Interviewer: What chemical problem does this site on the HTH arsR-type domain-containing protein pose?

Designer: It is a mostly helical surface where charged and polar groups sit among rings and small hydrophobic side chains. A binder has to cover the nonpolar parts while compensating the polar ones for the water they lose. Every structure and outcome we discuss is computed, and none comes from an experiment.

Interviewer: The target sequence is: MSTDSPQPAPPTSVTVSDPKSMRALAHPLRLRLLGILRVEGPRTVGQLSEVVDEAPGSVSYHLGTLAKFGFVVEAPELARDGRERWWRAAHDSTRFDMADVRDDPERLGASVAMRQMVLQHYLAEQLQALDLEAGLESDWLAATTSGDIAAYLTVDEAAELSAEVQALAERWWDRGRTPRDGTRAVRLLYAVFPRP

The starting minibinder is: SKAMEEFLKKLKERIEKSDKKDQEKILDELLDDYLKSFKDEDNKKEIRKDVKELFKGYQSKDGFKNIDKFILDVRIYLRSFEQ

In silico complex, binder last:
């Protein structure tokens, strides 16, 4: 870590616990749009339309839905003229409050749908990365890794492992919050769960 | 639900046999029928719009991209409304 760098603002997150907000995220185009805005920063409807290959009206509709539930906001201060509609992510990440979800059928259903859609979203991203791998520069390829383990842990040990992985991810997110010369966006995915 | 899976099965079968020009009509007909049992008019409007937007993303110049993935996405989406 560099001690001479300006301290970035703390990362922000939104906690999602209500079914309507979960349903807003249970849509693949909405997850794509949110992901672009979070990783790449503010974009116009036209720019997003080109990236996701969807009509501007469709993009605008989905951004409106995301805005209704607080995931994105308009950024009119970025417009150079009055015709551009700029959008940005409202938060850096989403956290899910799973407390009591199993006791509420509506929240359970929405939570399962949202989580399945998120899994599908990141699967698609990984498959795209694999398709592009042949064109990746050799030093970037050497910097990639993948893998998994299975270990016999107590519940307390699994909680400790989860906290360690979360702390590792937060440190690297904090180190790499903004683009610098020679950087590119790097995805870290992790999950700790009891095997079925 | 049984109603959802019947809707999805019919949708897949009808789209696979259709010309591109008929695809939206097929979706509208089947979706209208599926939504008849829903009580919440705001939910019906939301579902119709979101499913139609998803459908547009799977349409292509040559027909329909990856029908199985579309059906999976719709199934996941619709389960968020079933209790």
């Amino acid at each position: 870590m560099s001690t001479d760098s300006p301290q970035p603002a703390p990362p922000t997150s939104v906690t999602v616990s209500d079914p309507k907000s979960m349903r807003a995220l249970a849509h693949p185009l909405r997850l794509r749009l949110l992901g672009i805005l979070r990783v790449e920063g503010p974009r116009t409807v036209g720019q997003l339309s080109e990236v996701v290959d969807e009509a501007p009206g469709s993009v605008s509709y989905h951004l409106g839905t995301l805005a209704k539930f607080g995931f994105v906001v308009e950024a009119p201060e970025l417009a150079r003229d009055g015709r551009e509609r700029w959008w940005r992510a409202a938060h850096d990440s989403t956290r899910f409050d799973m407390a009591d979800v199993r006791d509420d059928p509506e929240r359970l259903g929405a939570s399962v749908a949202m989580r399945q859609m998120v899994l599908q979203h990141y699967l698609a991203e990984q498959l795209q990365a694999l398709d592009l791998e042949a064109g990746l520069e050799s030093d970037w390829l050497a910097a990639t890794t993948s893998g998994d383990i299975a270990a016999y842990l107590t519940v307390d040990e699994a909680a400790e492992l989860s906290a360690e992985v979360q702390a590792l991810a937060e440190r690297w997110w904090d180190r790499g919050r903004t683009p610098r010369d020679g950087t590119r966006a790097v995805r870290l995915l992790y999950a700790v769960f009891p095997r079925p | 639900s049984k109603a959802m899976e019947e809707f999805l099965k019919k949708l897949k079968e009808r789209i696979e046999k259709s010309d591109k020009k008929d695809q939206e009509k097929i979706l509208d007909e089947l979706l209208d029928d599926y939504l008849k049992s829903f009580k919440d008019e705001d939910n019906k409007k939301e579902i119709r719009k979101d499913v139609k937007e998803l459908f547009k993303g799977y349409q292509s110049k040559d027909g329909f991209k990856n029908i199985d993935k579309f059906i999976l996405d719709v199934r996941i989406y619709l389960r968020s409304f079933e209790q």

Each design makes replacements in the reference, meaning the best binder so far. We begin with E5K/K49Q/F81Y. Binder E5 has no lasting contact, K49 lies against target Y61, and F81 against target R23. What happens?

Designer: The modelled interface improves, and this becomes the reference. K5 stays clear of the target, Q49 and Y81 keep their predecessors' partners, and binder D50 stops packing against Y61. Removing a positive charge near target R30 may help, but the contacts don't explain the gain, and no single replacement can take credit.

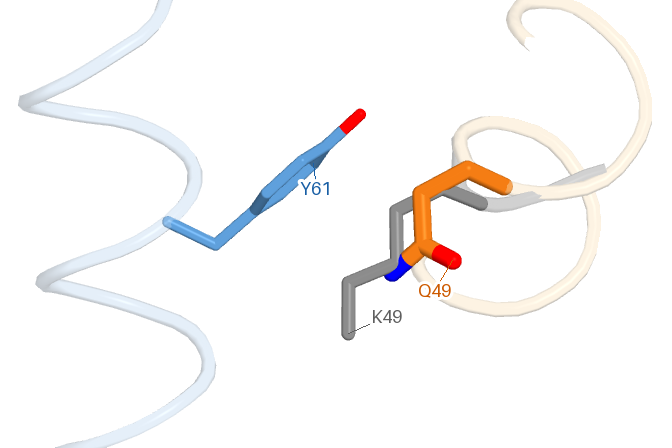
K49Q beside target Y61, with the old side chain gray, the new one orange and target residues blue. Only one of the repeated predictions is pictured each time, with dashes for its possible hydrogen bonds; the description keeps to bonds found in a majority of the models.

Interviewer: What about K56R/R79Q/S80Q? K56 grazes target S58. R79 rests on target V112 and A113 and hydrogen-bonds to Q116, while S80 meets target R23 through packing and a backbone hydrogen bond.

Designer: Predicted affinity falls sharply, and the binder can no longer be placed reliably. Glutamine could be too short at 79 or too large at 80, though these effects can't be separated.

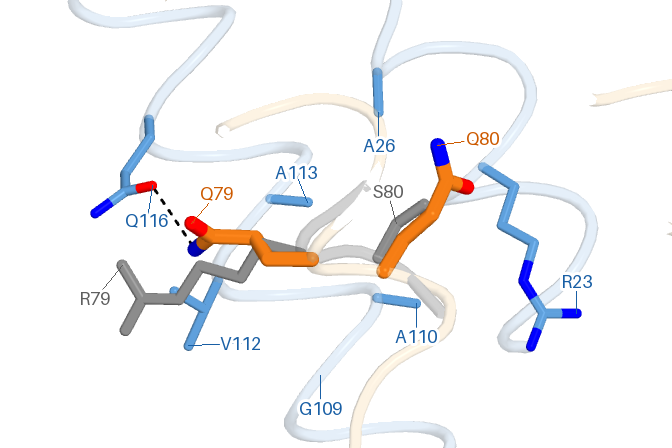
S80Q and R79Q with target residues including R23, V112, A113 and Q116.

Interviewer: And D50E/I76V/E82K? D50 lies against target H27 with a backbone hydrogen bond, forms a salt bridge with R30 and hydrogen-bonds to Y61. I76 covers target A113, Q116 and M117, and E82 brushes G109.

Designer: It underperforms badly in silico. E50 keeps the bonds to R30 and Y61 and leans on Y61, but loses H27. V76 retains its partners, and K82 has none. The longer acid may shift the backbone away from H27, or valine may fill its space less well.

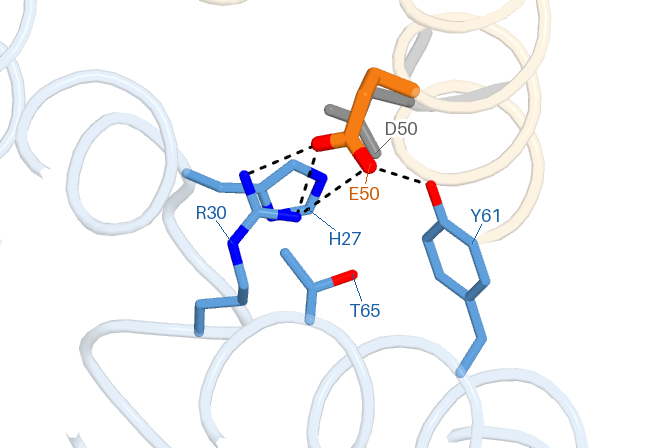
D50E with target H27, R30, Y61 and T65.

Interviewer: What does K56Q do, given that the lysine only skims target S58?

Designer: The prediction is essentially unchanged, so the reference stays. Q56 skims S58 too, suggesting that the positive charge contributes little at this edge.

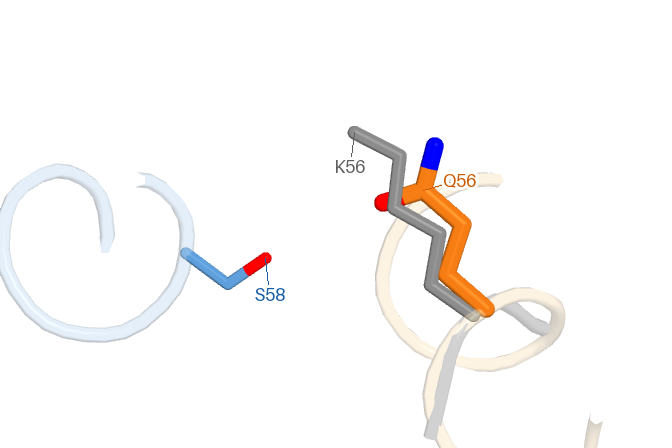
K56Q near target S58.

Interviewer: How does D50F fare, replacing the aspartate that engages target H27, R30 and Y61?

Designer: It is predicted to destabilize the complex severely, leaving no dependable binding arrangement. Phenylalanine can neither pair with the arginine's charge nor accept a hydrogen bond from the tyrosine. I infer that this spot needs a compact polar partner.

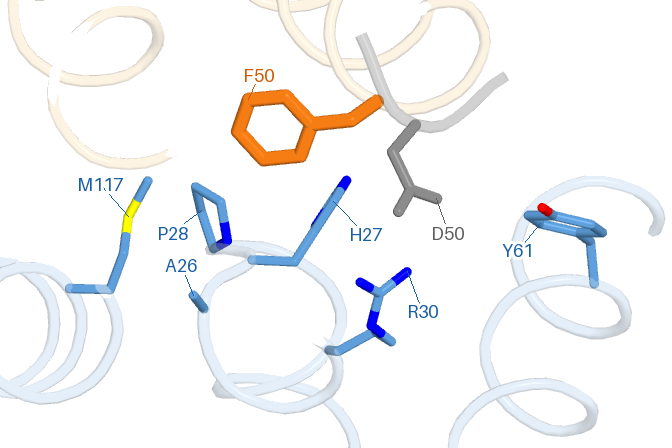
D50F amid target residues including H27, P28, R30 and Y61.

Interviewer: Consider S80F, at the serine nestled against target R23.

Designer: The modelled interface deteriorates drastically, and the binder's position becomes uncertain. A backbone hydrogen bond requires a close approach, which a bulky ring probably prevents. Crowding would also fit the earlier design containing S80Q.

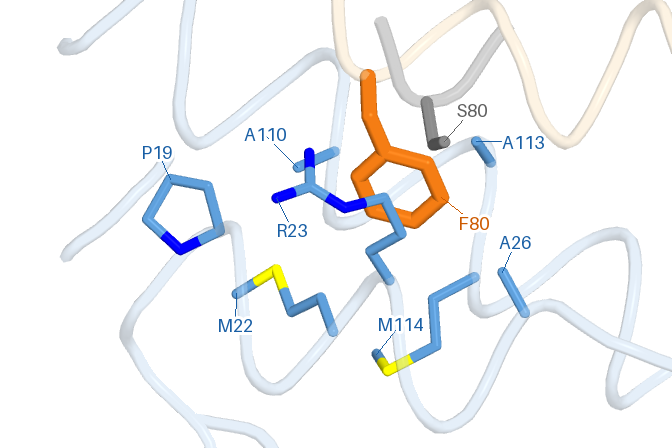
S80F among target residues including R23, A26, A110 and A113.

Interviewer: In the reference, D73 makes only slight contact with target P28 and M117. What comes of D73E?

Designer: Predicted affinity holds about level, and D73 stays. The longer glutamate settles more fully against both residues, but bringing a charge toward nonpolar groups may offset the extra contact.

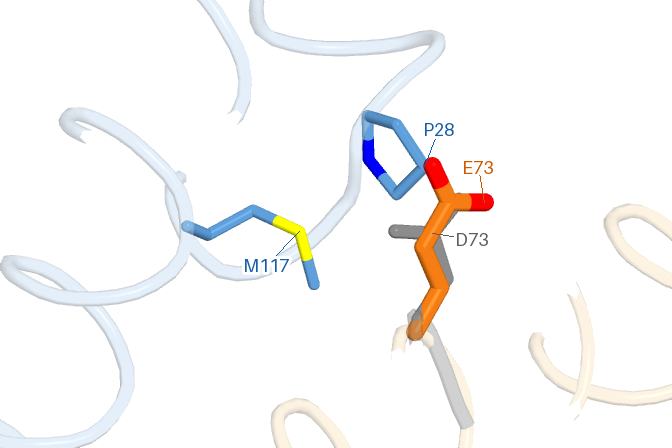
D73E beside target P28 and M117.

Interviewer: And K69Y, where the lysine just reaches target Q120?

Designer: That design underperforms in silico and is dropped. Y69 finds no lasting partner. The ring may be less suited to an exposed position than flexible lysine, but losing so faint a contact hardly explains the decline.

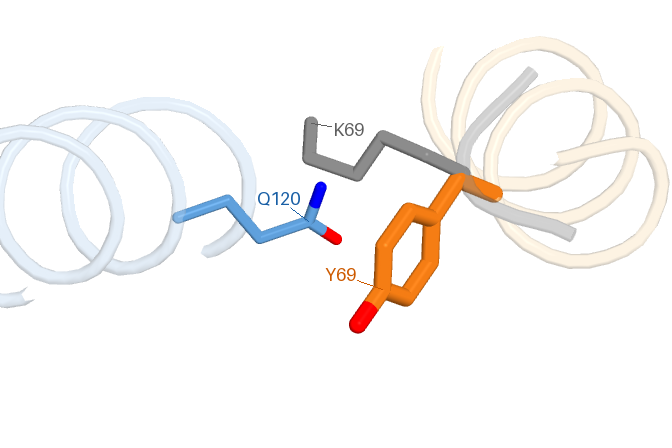
K69Y near target Q120.

Interviewer: Take D50N/L54Q/Q83M. D50 engages target H27, R30 and Y61, L54 sits against H27 and P28, and Q83 lightly touches P105 and E106.

Designer: Predicted affinity drops steeply, with no credible placement for the binder. Asparagine keeps aspartate's size but lacks the charge for R30, while glutamine puts a polar amide where leucine covered the target's rings. Either could be costly, and Q83M can't be judged separately.

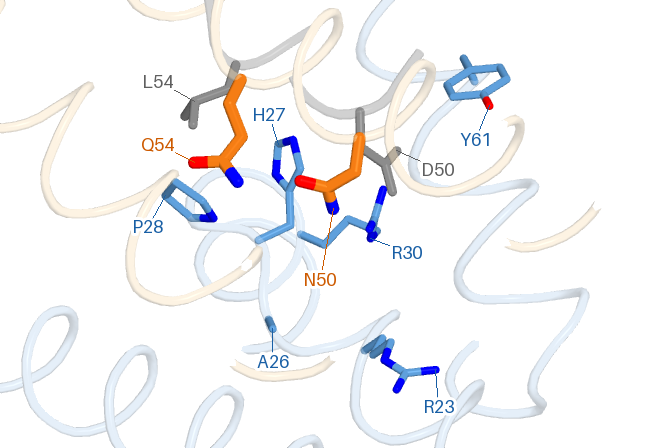
D50N and L54Q with target residues including H27, P28, R30 and Y61.

Interviewer: What of Q49I/D50Y/G57K? Q49 rests against target Y61, D50 bonds to H27, R30 and Y61, and G57 grazes target E54.

Designer: The combination is predicted to destabilize the complex greatly, and no trustworthy arrangement emerges. Tyrosine at 50 adds bulk and removes charge, as phenylalanine did. That could suffice, although the other replacements may contribute.

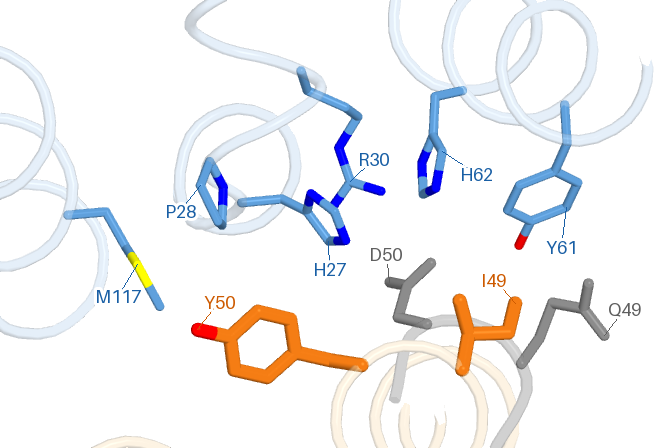
D50Y and Q49I with target residues including H27, R30, Y61 and H62.

Interviewer: Now E53D/I76F/R79I. E53 hydrogen-bonds to target S58 and lies along Y61 and H62. I76 covers A113, Q116 and M117, while R79 touches V112 and A113 and bonds to Q116.

Designer: The modelled interface deteriorates so much that the binder's location is unresolved. Aspartate may fall short of S58, phenylalanine may crowd the target helix, and isoleucine's side chain cannot hydrogen-bond to Q116. Which matters most is unknown.

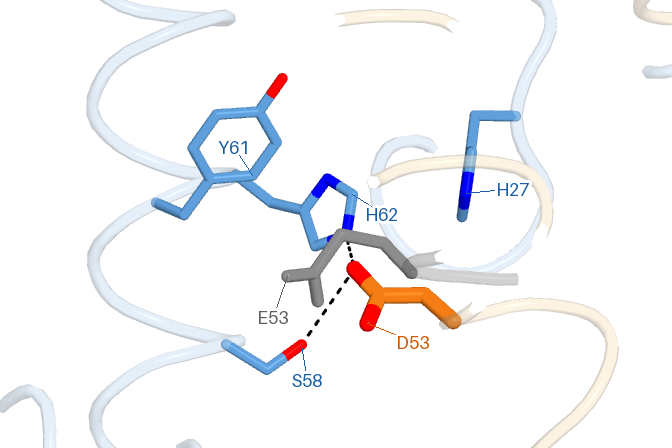
E53D with target H27, S58, Y61 and H62.

Interviewer: L54I swaps the leucine against target H27 and P28 for its isomer. What is the result?

Designer: Predicted affinity rises, giving a new reference. I54 keeps both partners. Elsewhere, binder D50 regains its packing against Y61, E53 adds a hydrogen bond to target H62, and binder Y77 comes against H27. Branching closer to the backbone seems to let the neighbouring side chains seat better.

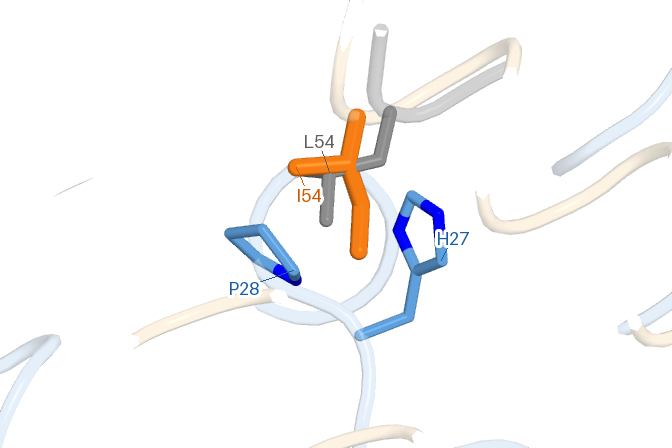
L54I against target H27 and P28.

Interviewer: E46 forms a salt bridge with target K68. How does E46T turn out?

Designer: It outperforms the reference in silico and takes its place. The salt bridge disappears, T46 only brushes target Y61, and binder R79 loses its packing against V112 and A113. Those changes don't explain the gain, though exposed salt bridges often contribute little because water competes for both charges.

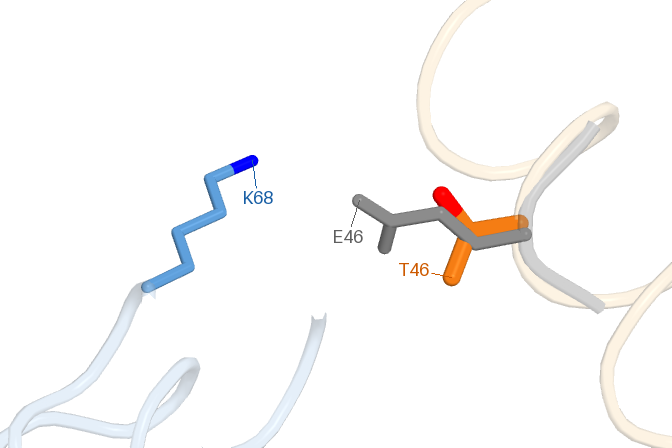
E46T near target K68.

Interviewer: What about Y77S, where the tyrosine now leans on target H27?

Designer: Here predicted affinity falls a long way. S77 loses H27 and makes only glancing contact with target A26 and M117, although binder R79 recovers V112. Serine probably leaves a gap where the ring covered the histidine.

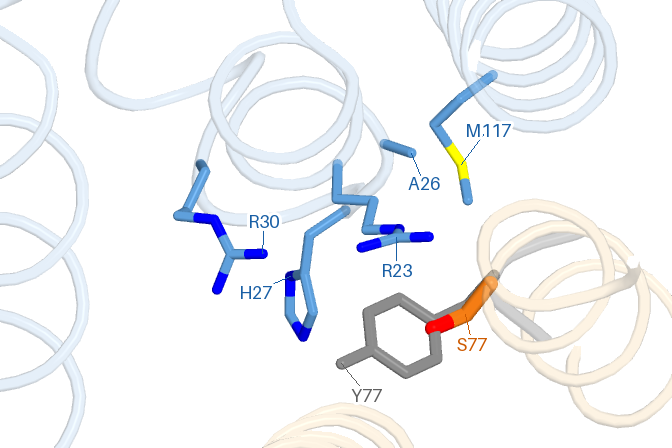
Y77S with target residues including A26, H27 and M117.

Interviewer: And Y58M, at a binder tyrosine with no persistent target contact?

Designer: The modelled interface is about as good as before, and Y58 is retained. M58 also stays off the target, while binder R79 picks up A113. Methionine presumably substitutes adequately away from the binding face.

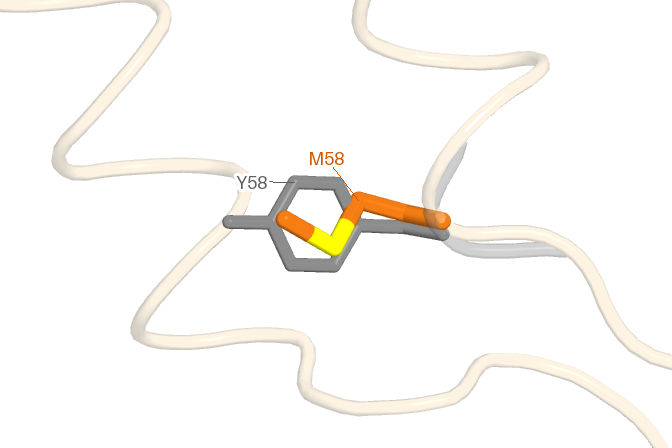
Y58M, with no target residue close enough to be drawn.

Interviewer: How does E16S/S37V/R75K do? None of the original residues holds a contact with the target.

Designer: It performs about equally in silico and isn't adopted. The new residues likewise lack partners, and binder L72 slips off target Q120. Their lack of involvement probably explains why so little changes.

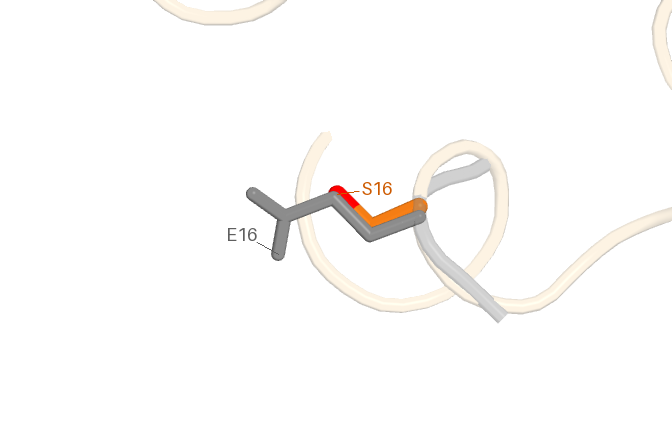
E16S, with no target residue close enough to be drawn.

Interviewer: Which design comes out best overall?

Designer: The one carrying E5K/E46T/K49Q/L54I/F81Y. It far outperforms the start in silico, and its interface is predicted with confidence.

Its sequence is: SKAMKEFLKKLKERIEKSDKKDQEKILDELLDDYLKSFKDEDNKKTIRQDVKEIFKGYQSKDGFKNIDKFILDVRIYLRSYEQ

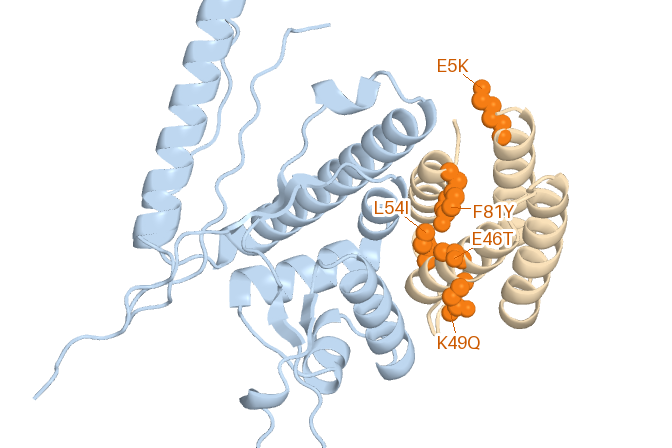
The whole final complex, with the target pale blue, the binder pale orange and side chains that differ from the start as orange spheres.

Interviewer: So what does this target want from a binder?

Designer: The predictions favor a close fit from the binder's third and fourth helices. On the third, they favor a short acid, D50, for target H27, R30 and Y61, and isoleucine over leucine at 54 for H27 and P28. Threonine is preferred to glutamate at 46. E53 reaches target S58 and H62, and Q49 lies against Y61, though neither is tested alone.

On the fourth, they favor a large ring at 77 against H27 and a small residue at 80 beside R23. Hydrophobic I76 covers A113, Q116 and M117, R79 bonds to Q116, and Y81 meets R23, but these positions change only in combinations.

The predictions argue against bulk at 50 or 80, removing the charge at 50, shrinking 77 to serine, and tyrosine at 69. Positions 56, 58 and 73 tolerate K56Q, Y58M and D73E without a computed benefit, so added contact alone is a poor guide.